Designing an antibody Fv against a HicA family toxin

This site on a Burkholderiaceae type II HicA family toxin mixes acidic and basic side chains around a small hydrophobic patch. A binder must pair with charges of both signs while covering the nonpolar surface.

Target sequence: MSKQQHYSNDKDLHRHVAGLVKQGWTFMKGKTHGKLVAPNGRRMSVAVSPSDRRGFENHVHQVERLQALPAAPTRTRKGKGR

Starting Fv: VH: QVQLQQSGAELVRPGTSVKISCKASGYSLKYRYLGWVKQRPGHGLEWIGDILIISGTINYNEKFKGKATLTADTSSSTAYMQLSSLTSEDSAVYFCATLGGYDSYWGQGTTLTVSS VL: DIQMTQSSSSFSVSLGDRTTITCKASEDISNYLAWFQQKPGNAPRLLISGASKLQTGVPSRFSGSGSGKDYTLSITSLQTEDVATYYCQQYDTNSYTFGGGTKLEIK

The predicted pose of the binder on its target:
Amino acid sequence: MSKQQHYSNDKDLHRHVAGLVKQGWTFMKGKTHGKLVAPNGRRMSVAVSPSDRRGFENHVHQVERLQALPAAPTRTRKGKGR
Amino acid sequence: QVQLQQSGAELVRPGTSVKISCKASGYSLKYRYLGWVKQRPGHGLEWIGDILIISGTINYNEKFKGKATLTADTSSSTAYMQLSSLTSEDSAVYFCATLGGYDSYWGQGTTLTVSS
Amino acid sequence: DIQMTQSSSSFSVSLGDRTTITCKASEDISNYLAWFQQKPGNAPRLLISGASKLQTGVPSRFSGSGSGKDYTLSITSLQTEDVATYYCQQYDTNSYTFGGGTKLEIK
């Protein structure tokens, strides 16, 4: 079984995303950008090849911001209280 | 100009612990991995590990697990390295640094002397 | 861990000459290689990343080349301020390693 997904050509970004996935985030592969979905349902992009050092710093900042947001609304949240 | 400011030189006895700090001026380290590097006279450079300050996520060189403990204080954008069970082999200059390919900022170094 | 070997520990070189410093990795590191310059009493300075990308503010007389396991730092028209120790460093794996360093001296 091959479990090692390639997330980015930036080594800091790659290892950070790998850690997020282990914490329950979902990664979806893309052409120039992948997508991450946080456990709270919020989404963000991941650059396959960021052009400078700010790419990783912006990624970390965005992760912090998304984690501080309330859970994304769901269409069935109230009606599924079961 | 970006500067990483490290705590001052330490002279300590074997078997004790020491904690070295690293704080950015003119630049926030909040969203970077901050690494630590050991340099003994004549021995070159050894990477100890790094920590992502905002989350506390740590990577260690296996050689330094159990010797070094990395922590960070997000509110002050300060990283710390504690070295435990000190011996003469731990006498060195220790740097904090950002590594990873695009740019690199380094602290001025902290000289640790472990003397019996 | 990936071992990084700099086979020459020191060189003596004349001002204005060209010199090269070599670095060999124990396995393919896919150009995830950096070169640092360190002068006595100072922290290292990043010169080159990605094997060949010159950092902002570094003189164009510095260049990097290589691939796979074998990498080279070249300095053309050597200046007095280039007297230093030069380290290679791999960042391909999560456990970074440095070469042993090459000290460059002026004749």

All structures and binding outcomes here are computed, so experiments might show something different. Binder residues carry H: (heavy) or L: (light) and are numbered sequentially along each chain; target residues have no prefix. Each mutant is built on and compared with the current lead, the best design so far.

1. What would you expect H:Tyr31Ala, H:Ile54Met and H:Tyr102Phe to do to binding? H:Tyr31 touches Glu57, Val60 and His61 and hydrogen-bonds to Glu64, which H:Ile54 contacts. H:Tyr102 lies along Ser51 to Arg53 and hydrogen-bonds to the Pro50 backbone. They probably weaken it greatly, so the starting design stays. No reliable complex emerges, and no single replacement can be blamed.

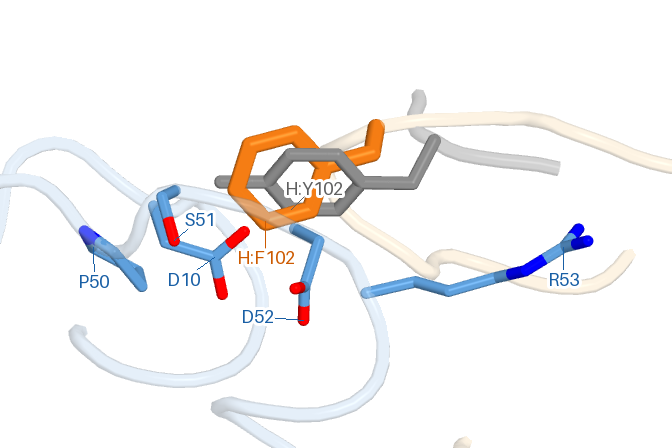
H:Tyr102Phe (old side chain gray, new orange) is shown with target residues Asp10 and Pro50 to Arg53 (blue). Only one of the repeated predictions is pictured each time, with dashes for its possible hydrogen bonds; a bond that most other predictions lack is treated as absent in the text.

2. Would a mutant with H:Lys30Asn, H:Asp50Gln and H:Gly100Lys be preferred? H:Lys30 has no lasting contact, H:Asp50 forms a salt bridge with Arg15, and H:Gly100 grazes Asp12. No, the current lead is predicted to bind far better. The mutant's placement is uncertain; a lost charge pair or crowding at H:100 could be responsible.

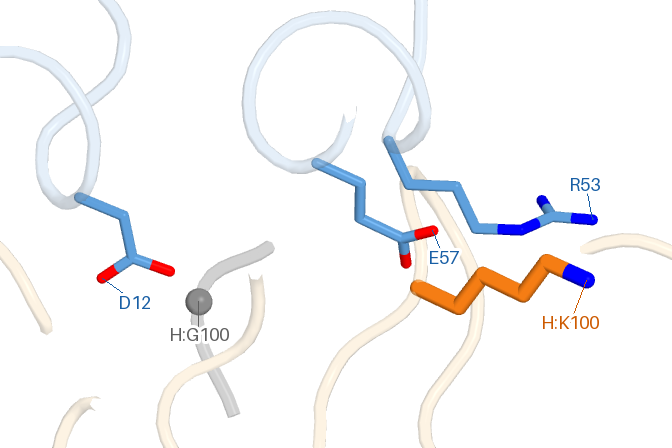
H:Gly100Lys is overlaid on the earlier pose with Asp12, Arg53 and Glu57.

3. How do H:Tyr31Ala, H:Leu99Tyr and L:Tyr91Val change affinity? H:Tyr31 hydrogen-bonds to Glu64, while H:Leu99 only brushes Asp12 and L:Tyr91 brushes Lys11. They probably raise it, and this mutant becomes the current lead. H:Ala31 loses that bond but still touches Glu57, Val60 and His61. H:Tyr99 and L:Val91 both rest against Lys11, with H:Tyr99 adding a backbone hydrogen bond. L:Tyr32 trades its Asn9 bond for bonds to His6 and the Ser8 backbone. These gains may outweigh the lost salt bridge between L:Asp92 and Lys11.

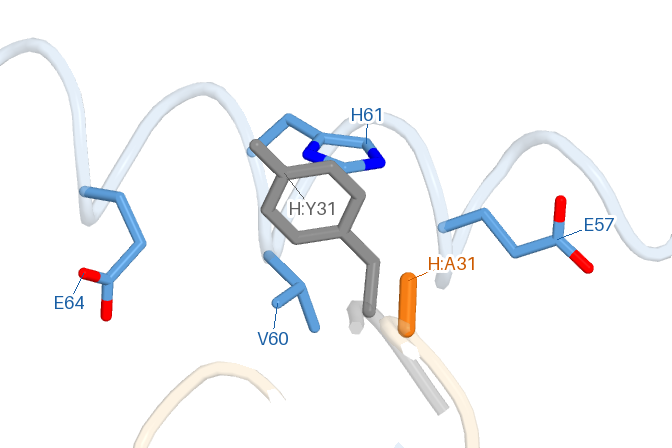
H:Tyr31Ala is shown with Glu57, Val60, His61 and Glu64.

4. What should H:Asp50Gln and H:Asp103Gln do to binding? These aspartates pair with Arg15 and Arg53, respectively. Much weaker binding is predicted, and the current lead stays. The complex cannot be placed reliably. Glutamine can hydrogen-bond but has no charge, which suggests that at least one acid matters.

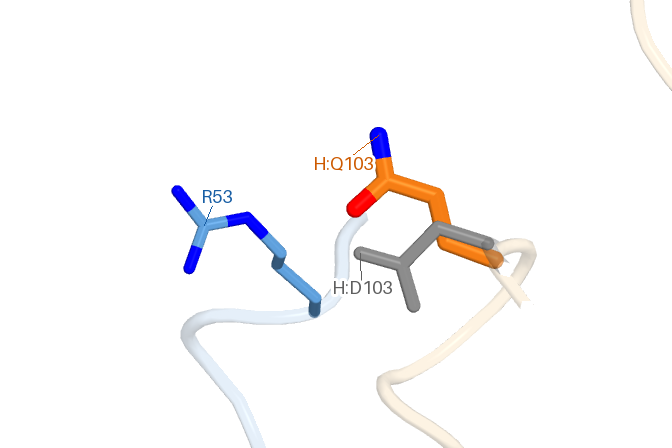
H:Asp103Gln is overlaid on the earlier pose with Arg53.

5. Would H:Gly101Gln with H:Tyr102Phe be preferred over the current lead? The glycine has no regular partner; the tyrosine covers Pro50 to Arg53 and bonds to the Pro50 backbone. Yes, this mutant is predicted to bind better, and both replacements carry forward. H:Gln101 reaches Asp10, and H:Phe102 keeps the ring's packing without the hydrogen bond, though H:Asn59 eases off Arg15. The hydroxyl appears dispensable, and the Asp10 contact may help.

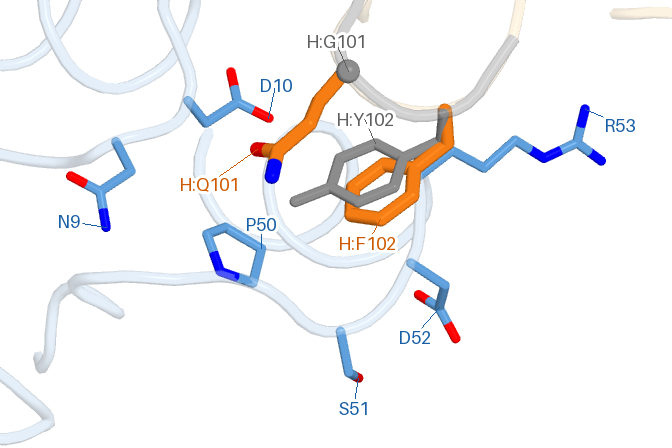
H:Gly101Gln and H:Tyr102Phe appear with Asn9, Asp10 and Pro50 to Arg53.

6. How do H:Gly100Ile and L:Tyr32Trp change affinity? H:Gly100 skims Asp12, while L:Tyr32 touches Lys11 and hydrogen-bonds to His6, His14 and the Ser8 backbone. They probably lower it sharply, and neither is kept. No dependable structure results, but both add bulk that may not fit, and tryptophan lacks tyrosine's hydroxyl.

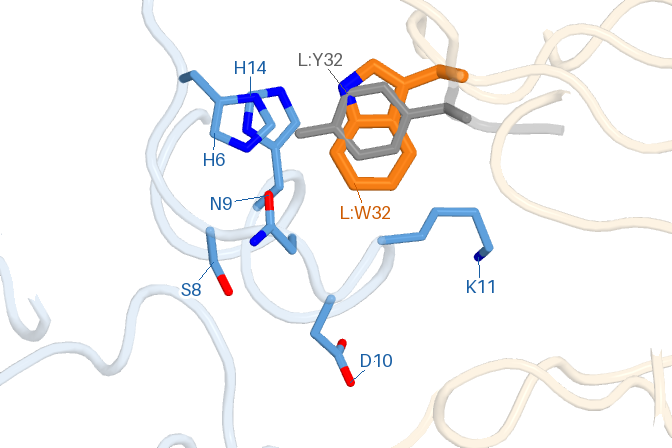
L:Tyr32Trp is shown with His6, Ser8, Lys11 and His14.

7. What would you expect from H:Asp103Ser and L:Tyr96Leu? The aspartate pairs with Arg53, and the tyrosine lies against Arg15 and hydrogen-bonds to it. Binding probably weakens greatly, so the current lead stays. H:Ser103 hardly reaches Arg53, and L:Leu96 touches Arg15 without bonding. H:Arg32 also loses its Glu57 salt bridge, and H:Tyr33 its Arg15 contact. New contacts with Gln4, His14 and His61 apparently cannot compensate.

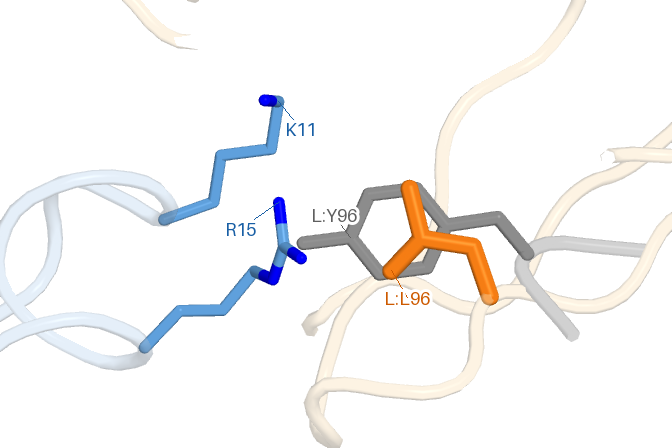
L:Tyr96Leu appears with Lys11 and Arg15.

8. Would H:Asn59Arg with L:Tyr32Val engage the target better? H:Asn59 brushes Arg15, and L:Tyr32 bonds to His6, Ser8 and His14. No, predicted binding strongly favors the current lead. The mutant's position is unresolved, but valine cannot supply those side-chain bonds, and the new arginine might repel Arg15.

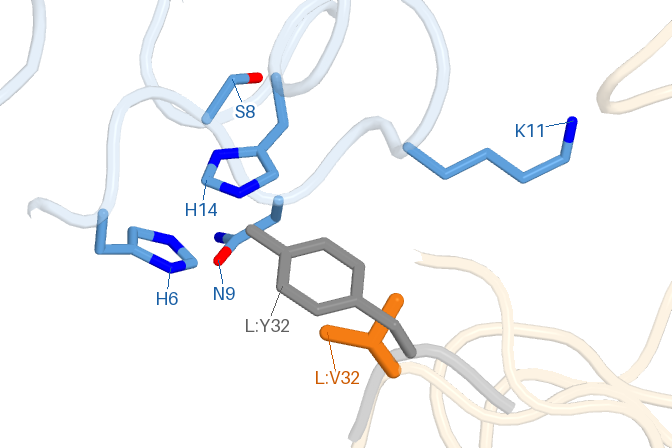
L:Tyr32Val is overlaid on the earlier pose with His6, Ser8, Lys11 and His14.

9. How do H:Tyr27Ile and H:Ala31Tyr change affinity? H:Tyr27 touches Arg53 and hydrogen-bonds to Glu57; H:Ala31 meets Glu57, Val60 and His61. They probably leave it about the same, and the current lead stays. H:Ile27 loses steady contact, while H:Tyr31 touches the same residues as alanine. H:Gln101 gains a hydrogen bond to Asp10, but the H:Asp103 salt bridge and light-chain bonds to Lys3 disappear. The contacts do not explain why these losses cost so little.

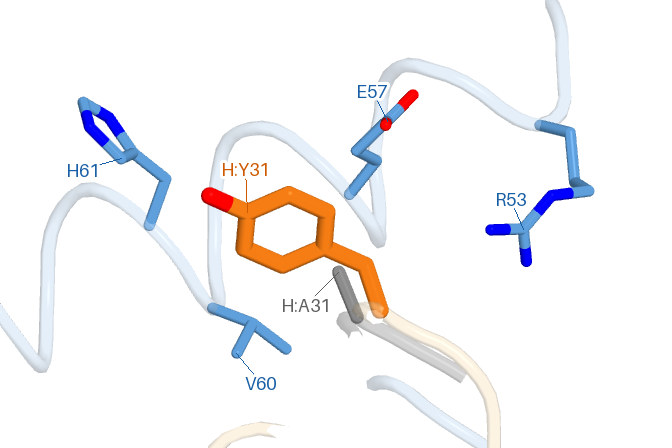
H:Ala31Tyr is shown with Arg53, Glu57, Val60 and His61.

10. What should H:Tyr33Trp, H:Phe102Met and L:Tyr32Gly do to binding? H:Tyr33 contacts Asp12, Arg15 and Phe56, H:Phe102 covers Pro50 to Arg53, and L:Tyr32 bonds to His6, Ser8 and His14. They probably weaken it severely and are dropped. No trustworthy arrangement emerges, perhaps because several well-seated rings change at once.

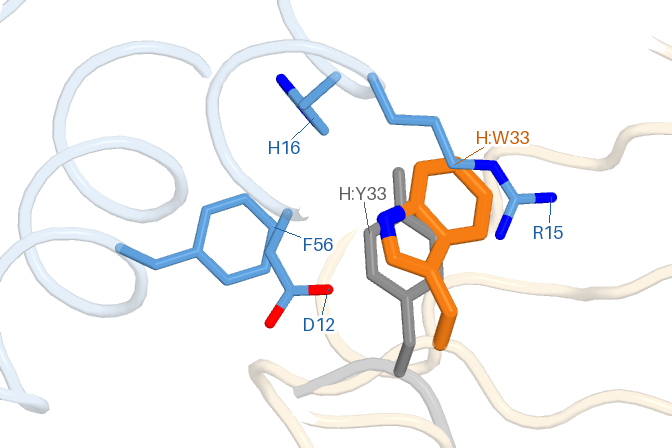
H:Tyr33Trp appears with Asp12, Arg15, His16 and Phe56.

11. Would a mutant with H:Ile54Phe, H:Phe102Tyr and L:Val91Tyr be preferred? H:Ile54 touches Val60 and Glu64, H:Phe102 covers Pro50 to Arg53, and L:Val91 meets Lys11. No, the current lead is expected to bind far better. The new contacts are uncertain. Both tyrosines were accommodated in the starting design, so suspicion falls on H:Phe54, though they may fit less well in their changed surroundings.

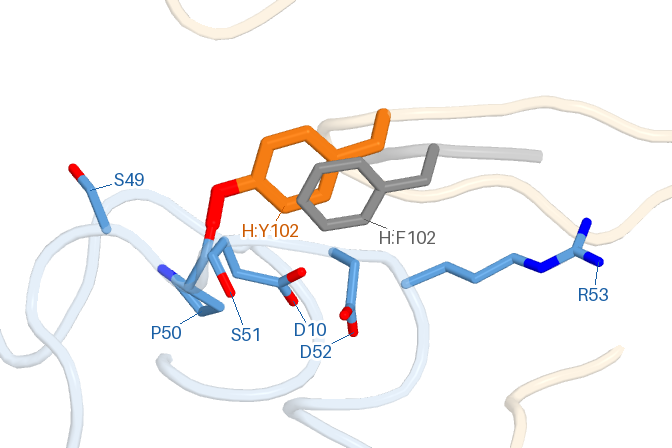
H:Phe102Tyr is shown with Asp10 and Ser49 to Arg53.

12. How do H:Gly100Phe, H:Asp103Asn and L:Tyr32Phe change affinity? The glycine grazes Asp12, the aspartate pairs with Arg53, and the tyrosine bonds to His6, Ser8 and His14. Predicted affinity falls steeply, and none is kept. Without a credible complex, added bulk, lost charge and the missing hydroxyl all remain possible causes.

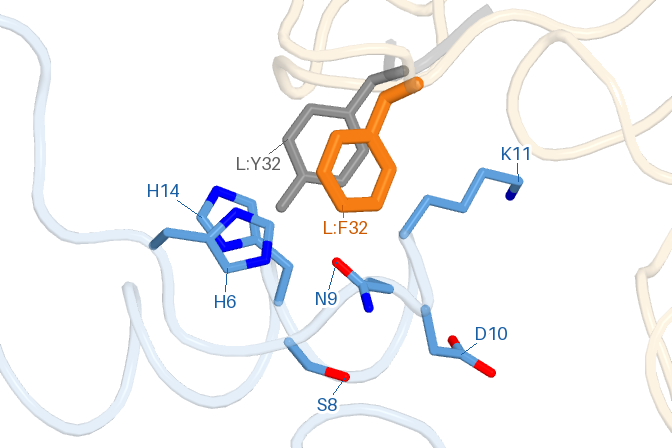
L:Tyr32Phe is overlaid on the earlier pose with His6, Ser8, Lys11 and His14.

13. What would you expect from H:Asp103Pro, L:Tyr32Phe and L:Tyr96Ile? H:Asp103 pairs with Arg53, L:Tyr32 bonds to His6, Ser8 and His14, and L:Tyr96 bonds to Arg15. Binding probably becomes far weaker, so the current lead stays. The mutant finds no settled position, plausibly because each replacement removes a polar group used at the interface.

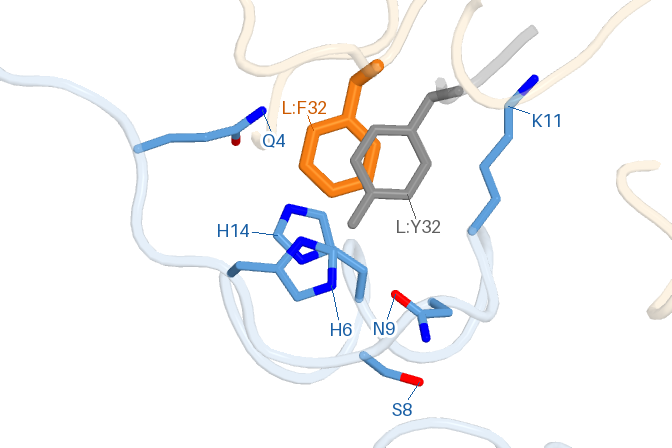
L:Tyr32Phe appears with Gln4, His6, Ser8 and His14.

14. Would H:Tyr33Ser, H:Gln101Lys and H:Tyr105Gln improve on the current lead? H:Tyr33 spans Asp12, Arg15 and Phe56, H:Gln101 touches Asp10, and H:Tyr105 skims Arg53. No, modelled binding is much worse, and they are dropped. The geometry is unclear, though serine may be too small to replace the H:Tyr33 ring.

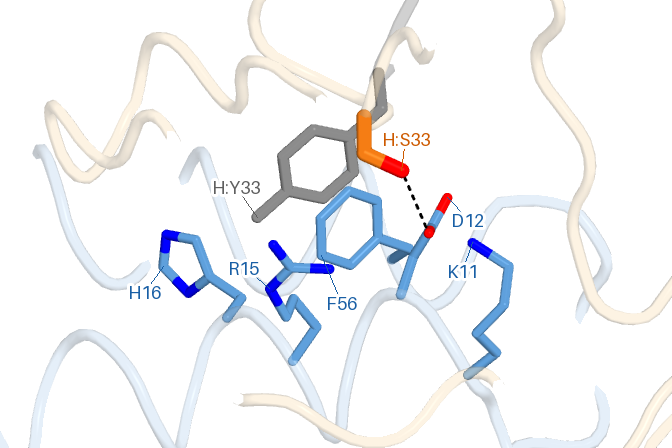
H:Tyr33Ser is shown with Asp12, Arg15 and Phe56.

15. How do H:Leu52Ile, H:Thr57Leu and L:Asp92Gly change affinity? H:Leu52 rests on Phe56 and Val60, H:Thr57 has no consistent partner, and L:Asp92 pairs with Lys3. They probably raise it, making this mutant the current lead. H:Ile52 keeps both contacts, H:Leu57 brushes His16, and L:Gly92 grazes Gln4 and His14. H:Tyr27 and H:Arg32 now pack against Glu57, and H:Gln101 hydrogen-bonds to Asp10. The Lys3 bonds and some packing on His6 and Glu64 are lost. The benefit may come indirectly, from a shift in how the Fv sits.

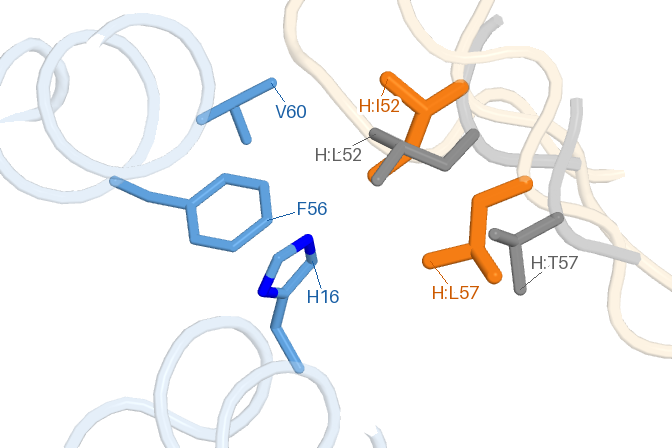
H:Leu52Ile and H:Thr57Leu appear with His16, Phe56 and Val60.

16. What should H:Ala31Thr, H:Asp50Tyr and L:Asp28Ser do to binding? H:Ala31 touches Glu57, Val60 and His61, H:Asp50 pairs with Arg15, and L:Asp28 has no stable contact. They probably weaken it greatly and are not kept. No convincing complex emerges; putting a bulky neutral ring in place of Arg15's acidic partner is a plausible cause.

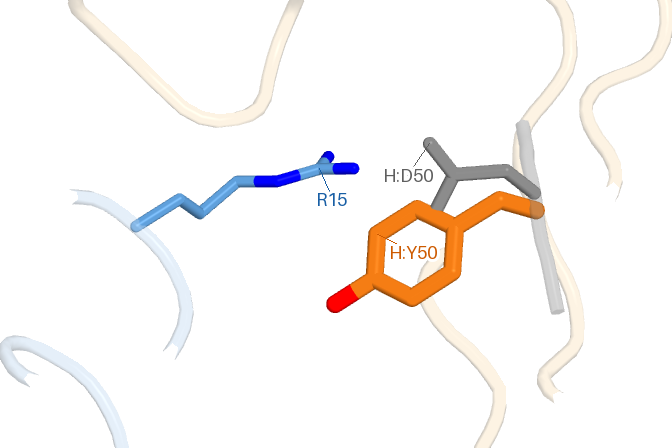
H:Asp50Tyr is overlaid on the earlier pose with Arg15.

Mutant 15 is the best overall, with a confidently modelled interface and far better predicted binding than the start. It carries H:Tyr31Ala, H:Leu52Ile, H:Thr57Leu, H:Leu99Tyr, H:Gly101Gln, H:Tyr102Phe, L:Tyr91Val and L:Asp92Gly.

Final Fv: VH: QVQLQQSGAELVRPGTSVKISCKASGYSLKARYLGWVKQRPGHGLEWIGDIIIISGLINYNEKFKGKATLTADTSSSTAYMQLSSLTSEDSAVYFCATYGQFDSYWGQGTTLTVSS VL: DIQMTQSSSSFSVSLGDRTTITCKASEDISNYLAWFQQKPGNAPRLLISGASKLQTGVPSRFSGSGSGKDYTLSITSLQTEDVATYYCQQVGTNSYTFGGGTKLEIK

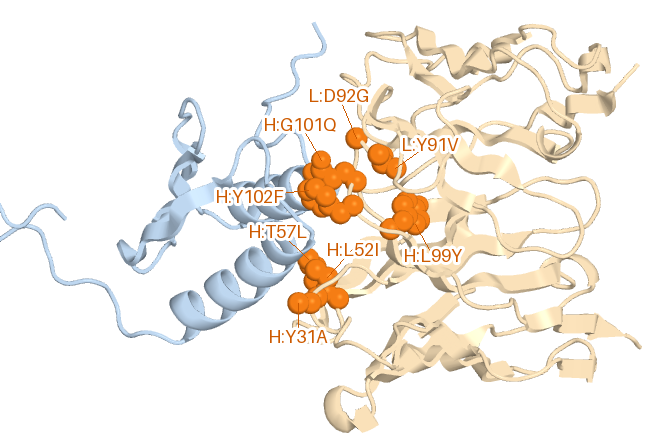
The final complex shows the target in pale blue, the binder in pale orange and the changed side chains as orange spheres.

Replacements always came in groups, so individual preferences are inferences. The predictions favor partners for the target's charges: H:Asp50 and L:Tyr96 for Arg15, H:Asp103 for Arg53, H:Arg32 for Glu57 and H:Gln101 for Asp10. They also favor tyrosine at L:32 for bonding to His6, Ser8 and His14.

For packing, they favor tyrosine at H:33, phenylalanine at H:102, aliphatic side chains at H:52 and H:54, and H:Tyr99 with L:Val91 against Lys11. Alanine suffices at H:31. They argue against enlarging H:Gly100, replacing H:Ile54 with a longer side chain, neutralizing H:Asp50 or H:Asp103, and removing the hydroxyls of L:Tyr32 or L:Tyr96.